User: The target is the receiver domain protein of a putative signal transduction response regulator from Candidatus Nitrososphaera gargensis.

Target sequence: MDWKPLVLLGESDKKMDAALTGMLKRQGVAVVAANTPKELLNLLDKYKEAIDLVCINGRLASERGGLLISRARTIGRNVRVIVVADRDDDRVNILRYGADEFIQKPLSPDVVAAKIMALIAK

Starting minibinder: SDEDREQDRRIANTYIDWGRDKIAKGELSSDDLRMLIRILTFFYRRFERSGDEEMMRRVRRMLDLTRRALRRAEARDRRQ

Predicted starting complex, target first:
């Protein structure tokens, strides 16, 4: 894909955040990141004309009945949503909220980056 | 805030640098160029609100370049 995607990243693990951000940037992806529901909703609204994909953890995906996911779905430019979740997160509800992918930890950052790139390419 | 402005500058410059390279190589479709214009216009409005005159000039110059590239791409599409 020749386009330059913008990814909104919601991950609270600083080492994972840094590694994933670095890998995505090397693949030509622009990244904006936050780790609270309020900041992520603000960034989603702020960059709604540019965001191509939202990558968030399972807790953020479930906040307030999936508000981040539903807000991303209303943008209408086929914004993709991937959730990288712990084993205790509710896969069924997260997919019902509109997530395109549910990926369960543990995963290395390079596997997450590859999934993001594959989802953007569709 | 200062973090918001720096983030806007960083992202906008990424699209400017990338877009300039892709346009020079002729690698963007008319749809890609229309999307780039949308993104650059969005950033122009943000820099206008923050009073960032340097970035306004940079984005405006890039918009002009992108619009010229779009006209060429649209002419090519009409021949097909």
């Amino acid at each position: 894909m020749d386009w330059k995607p913008l990814v909104l990243l919601g991950e609270s693990d600083k080492k994972m955040d840094a590694a994933l951000t670095g890998m995505l940037k090397r693949q030509g992806v622009a990244v904006v990141a936050a780790n609270t529901p309020k900041e992520l909703l603000n960034l989603l609204d702020k960059y709604k004309e540019a965001i191509d994909l939202v990558c968030i953890n399972g807790r953020l995906a479930s906040e307030r009945g999936g508000l981040l996911i539903s807000r991303a779905r209303t943008i209408g430019r086929n914004v993709r949503v991937i959730v990288v979740a712990d084993r205790d997160d509710d896969r069924v509800n997260i997919l019902r909220y509109g997530a395109d992918e549910f990926i369960q930890k543990p995963l290395s950052p390079d596997v997450v980056a590859a999934k993001i790139m594959a989802l953007i390419a569709k | 805030s200062d973090e918001d402005r720096e983030q806007d500058r960083r992202i906008a410059n990424t699209y400017i640098d990338w877009g300039r390279d892709k346009i020079a190589k002729g690698e963007l479709s008319s749809d890609d160029l229309r999307m780039l214009i949308r993104i650059l216009t969005f950033f122009y409005r943000r820099f206008e609100r923050s009073g960032d005159e340097e970035m306004m000039r940079r984005v405006r110059r890039m918009l002009d370049l992108t619009r010229r590239a779009l006209r060429r791409a649209e002419a090519r599409d009409r021949r097909q």

All structures and binding outcomes here are computational estimates, not measurements.

What does F42R do to the binder?

Model: It is strongly disfavored by the calculation. Phe42, on binder helix 2, rests against the target's Lys46, Tyr47 and Glu49, whereas arginine yields no reliable bound model. This patch probably prefers a nonpolar ring to a flexible charge. The starting design remains the reference.

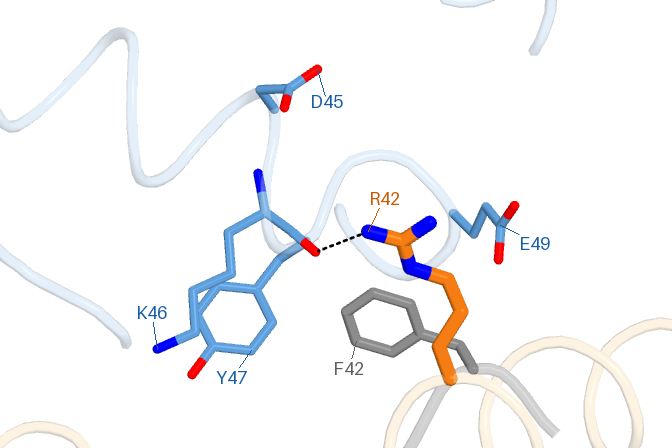
F42R beside target Lys46, Tyr47 and Glu49, with the old side chain gray, the new one orange and target residues blue. In every panel, a dashed line is a polar contact in that particular model; some don't hold up in repeat predictions, and the text doesn't count them.

User: What about L36W?

Model: This variant underperforms badly in silico. Leu36 on helix 2 touches target Trp3, and with tryptophan the binder cannot be placed confidently, perhaps because the ring is too bulky.

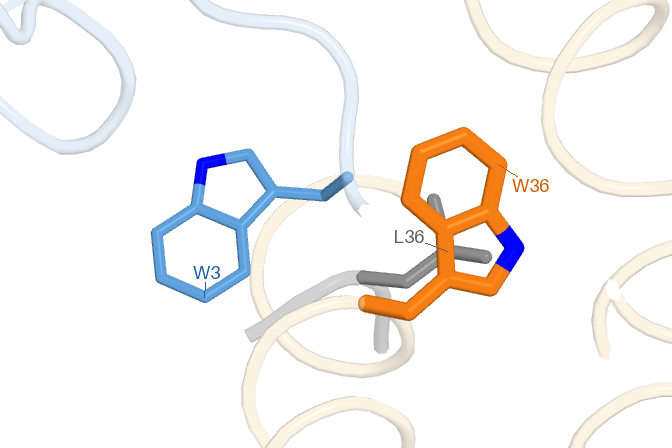
L36W beside target Trp3.

User: And Y15E+R46V?

Model: The calculation heavily disfavors the pair. Tyr15 on helix 1 hydrogen-bonds to the target backbone at Lys4 and Leu6, while binder Arg46 on helix 2 lies against target Lys46 despite their like charges. No dependable complex emerges, and either mutation could be responsible.

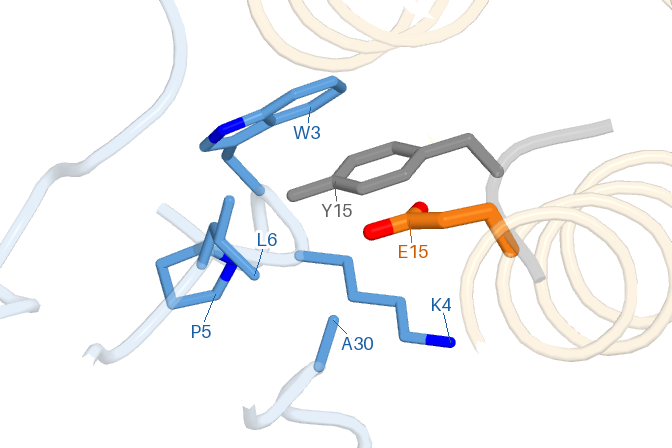
Y15E near target Lys4, Pro5 and Leu6.

User: How does M35R fare?

Model: It outperforms the reference by a wide margin in silico and takes its place. Met35 on helix 2 contacts only target Trp3. Arginine keeps that contact, forms a salt bridge with target Asp52 and hydrogen-bonds to the target backbone at Glu49 and Ala50. These polar gains apparently outweigh lying against the target's positive Arg77.

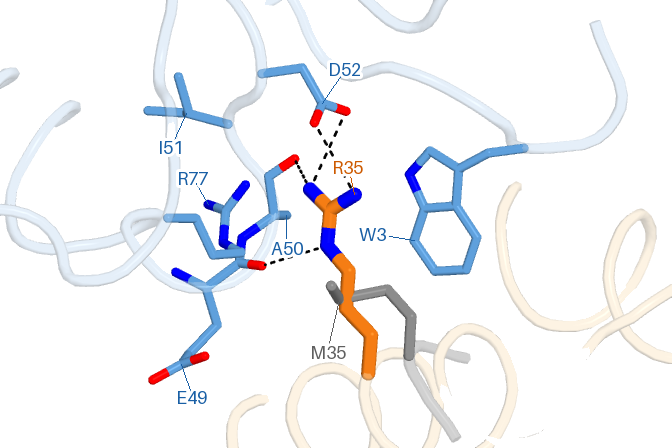
M35R among target Trp3, Glu49, Ala50, Asp52 and Arg77.

User: What happens with Y15D?

Model: It is sharply disfavored by the calculation. Binder Tyr15 leans on target Lys4 and bonds to its backbone, while aspartate gives no trustworthy pose. A short carboxylate probably replaces neither the ring nor its hydrogen-bond donor.

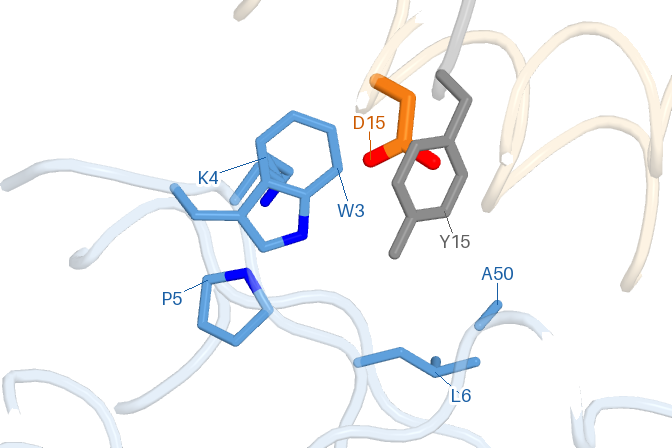
Y15D near target Lys4, Pro5 and Leu6.

User: And R35L?

Model: In silico it underperforms severely. Leucine cannot reproduce arginine's bonds to target Glu49, Ala50 and Asp52, and no convincing complex is predicted. Methionine lacked those bonds too, so leucine's branched shape may also fit poorly.

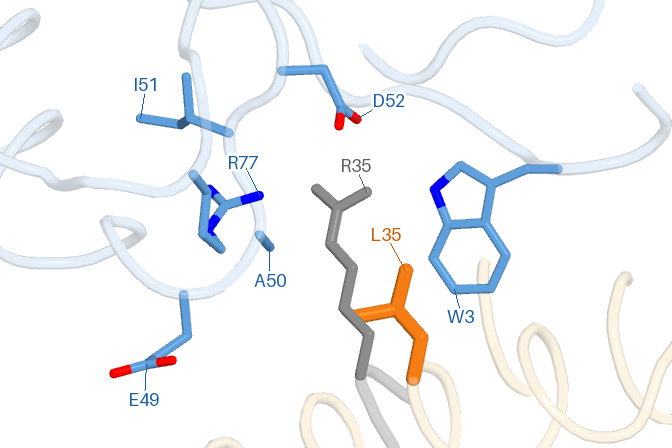
R35L near target Trp3, Glu49, Ala50 and Asp52.

User: What does D8N do?

Model: The calculation strongly disfavors it. On helix 1, Asp8 forms a salt bridge with target Lys46 and a hydrogen bond with target Tyr47. Asparagine hydrogen-bonds to both, but binder Arg46 no longer rests on that lysine. The negative charge seems to matter.

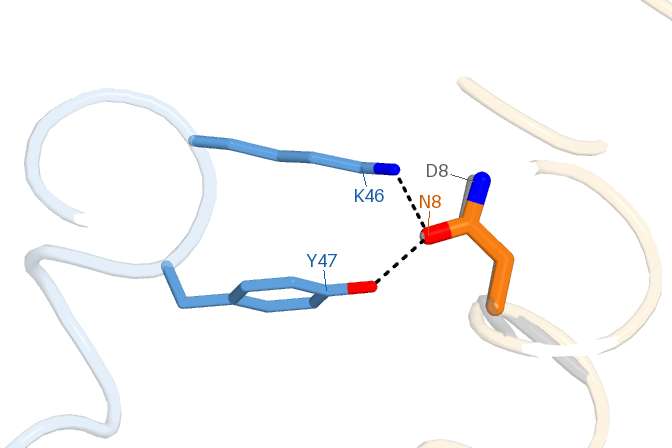
D8N beside target Lys46 and Tyr47.

User: How about W18Q+L36V?

Model: Together they underperform greatly in silico. Trp18 on helix 1 covers target Trp3 and Lys4; glutamine trades Lys4 for Gly28, and binder Val36 still reaches Trp3. Binder Thr14 and Tyr15 also lose their packing against Lys4, suggesting a shifted helix, though the mutations' effects cannot be separated.

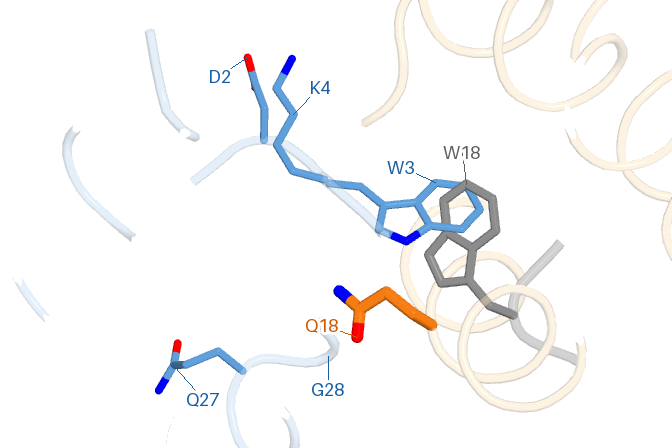
W18Q near target Trp3, Lys4 and Gly28.

User: And R35Y+L36Y?

Model: This pair is heavily disfavored by the calculation. Binder Tyr35 retains target Trp3 but none of arginine's polar bonds, and Tyr36 gives up leucine's contact with Trp3 without finding a stable partner. Both losses may contribute.

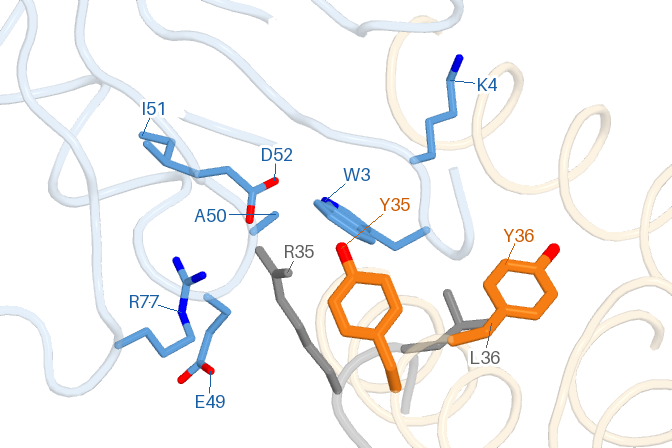
R35Y+L36Y near target Trp3, Glu49, Ala50 and Asp52.

User: What comes of I39K?

Model: It is favored by the calculation and becomes the reference, with M35R retained. Ile39 on helix 2 nestles against target Trp3, Glu49 and Ala50. Lysine instead bonds to the Ala50 backbone and pairs with target Asp52, so its long, positive side chain appears to suit this acidic spot. Binder Arg35 loses its backbone bonds, while Tyr15 gains bonds to the target backbone at Pro5 and Leu6.

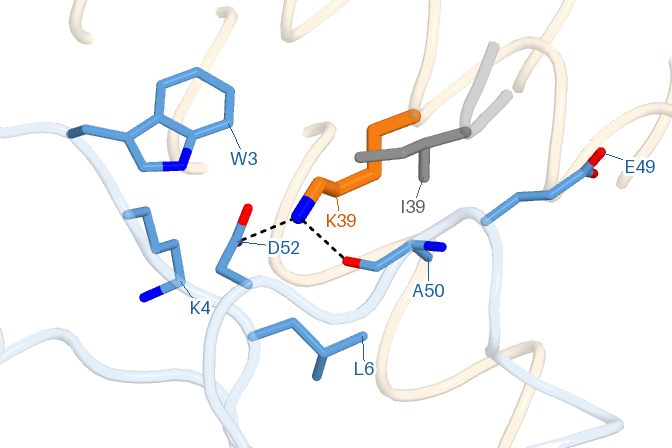
I39K among target Trp3, Glu49, Ala50 and Asp52.

User: What about F42H?

Model: It underperforms by a large margin in silico. Histidine keeps phenylalanine's contacts with target Tyr47 and Ala50 but loses Glu49. The smaller, more polar ring probably covers this surface less well.

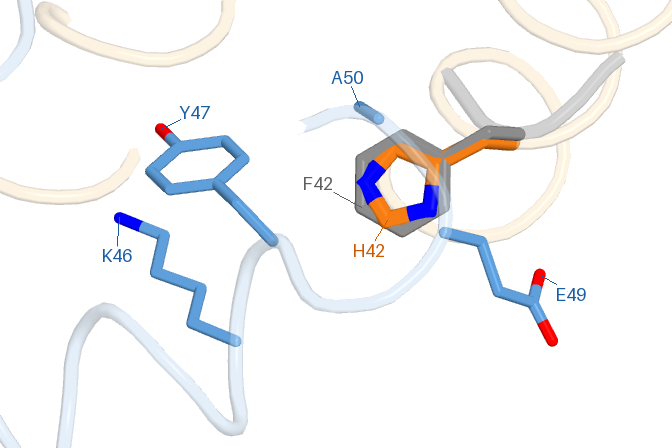
F42H beside target Tyr47, Glu49 and Ala50.

User: And D4E+F43L?

Model: The calculation sharply disfavors this variant. On helix 1, Asp4's salt bridge to target Lys46 gives way to a backbone hydrogen bond. On helix 2, leucine loses Phe43's contact with target Tyr47. Binder Gln7 also stops hydrogen-bonding to both target residues, so the whole patch seems loosened, by one mutation or both.

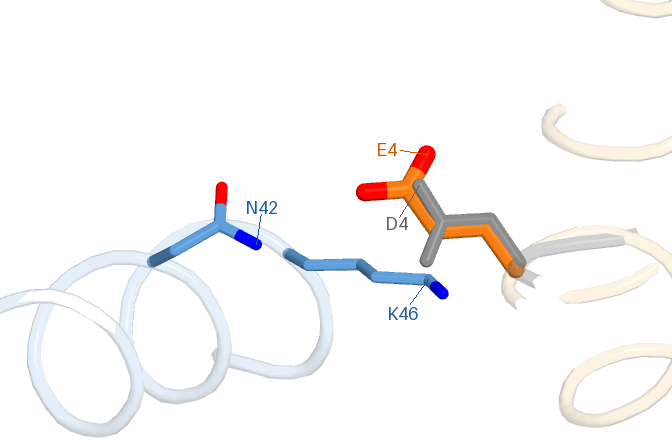
D4E near target Asn42 and Lys46.

User: How does T14S+R45S compare?

Model: It performs about the same in silico, so the reference stays. Thr14 on helix 1 sits against target Lys4, which serine only grazes. Arg45 on helix 2 merely brushes target Glu49, and its replacement makes no lasting contact. Both positions look peripheral.

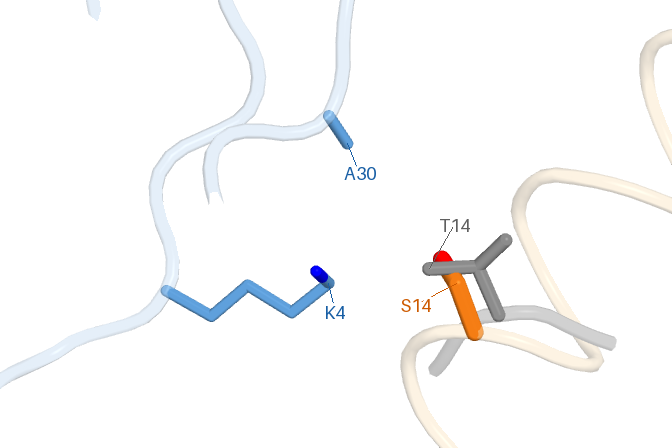
T14S near target Lys4 and Ala30.

User: What about Q7L+T14E?

Model: The pair outperforms the reference in silico, and both mutations are carried forward. On helix 1, Leu7 gives up glutamine's hydrogen bonds to target Lys46 and Tyr47 but stays against Val32 and Tyr47, a plausible home for a nonpolar side chain. Binder Glu14 only skims target Lys4 and Ala30. Binder Arg10 gains a bond to the backbone of target Val31, while Asp8 loses its salt bridge, which is evidently dispensable here. Neither mutation can be credited alone.

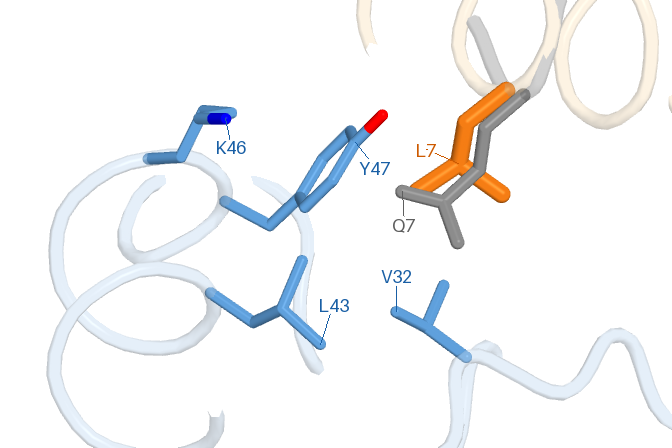
Q7L among target Val32, Leu43, Lys46 and Tyr47.

User: And R10Y?

Model: The calculation shows no real preference, leaving the reference unchanged. At this helix 1 position, tyrosine keeps the bond to target Val31 and lies against target Lys25, where arginine brought like charges together. The contacts do not explain why that brings no gain.

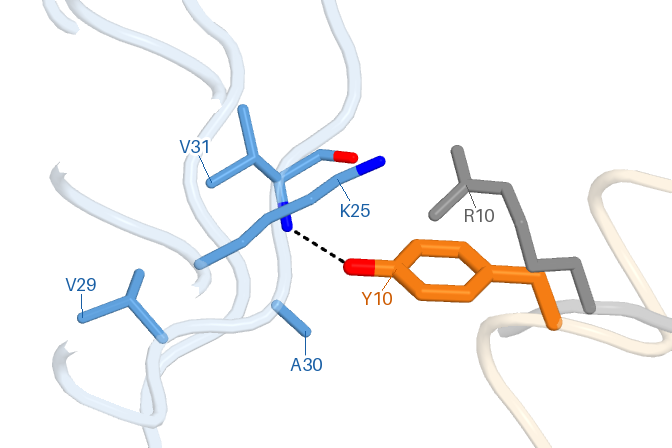
R10Y beside target Lys25 and Val31.

User: What does R35K do?

Model: It roughly ties in silico and is not adopted. Lysine keeps the contact with target Trp3 but loses arginine's salt bridge to Asp52. That may cost little because binder Lys39 now pairs with the same aspartate.

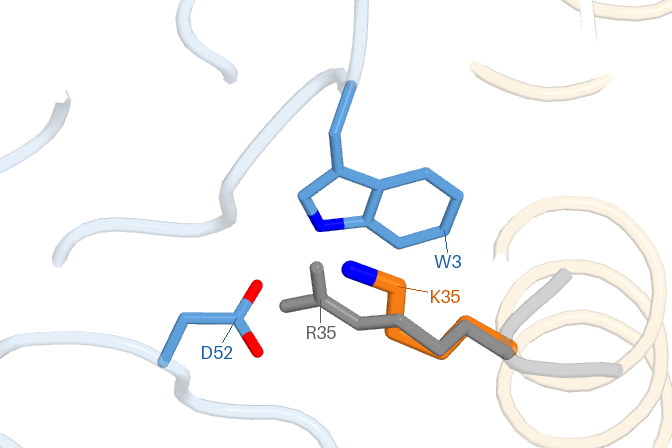
R35K beside target Trp3 and Asp52.

User: Which design is best overall?

Model: The one carrying Q7L+T14E+M35R+I39K, which far outperforms the starting design in silico and has a confidently predicted interface.

Its sequence: SDEDRELDRRIANEYIDWGRDKIAKGELSSDDLRRLIRKLTFFYRRFERSGDEEMMRRVRRMLDLTRRALRRAEARDRRQ

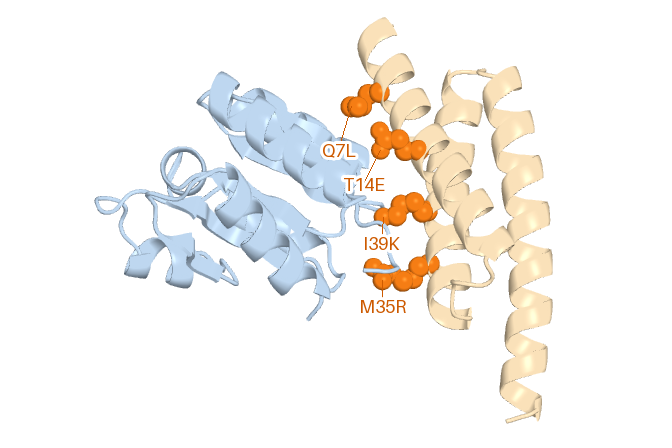
The whole complex, with the target pale blue, the binder pale orange and the Q7L+T14E+M35R+I39K side chains as orange spheres.

User: What does this target want from a binder?

Model: The predictions favor long, positive side chains at binder positions 35 and 39, near target Trp3 and Asp52. They also favor nonpolar cover, with binder Trp18 and Leu36 on target Trp3, and binder Leu7, Phe42 and Phe43 on target Tyr47, although the evidence for positions 7, 18 and 43 comes only from paired mutations. Tyrosine is preferred at binder position 15, where it bonds to the target backbone, and aspartate at 8, near target Lys46 and Tyr47. Positions 10, 14 and 45 appear more tolerant.

In the binder, the predictions argue against an acid at 15, asparagine at 8, leucine at 35, large aromatics at 36, and arginine or histidine at 42.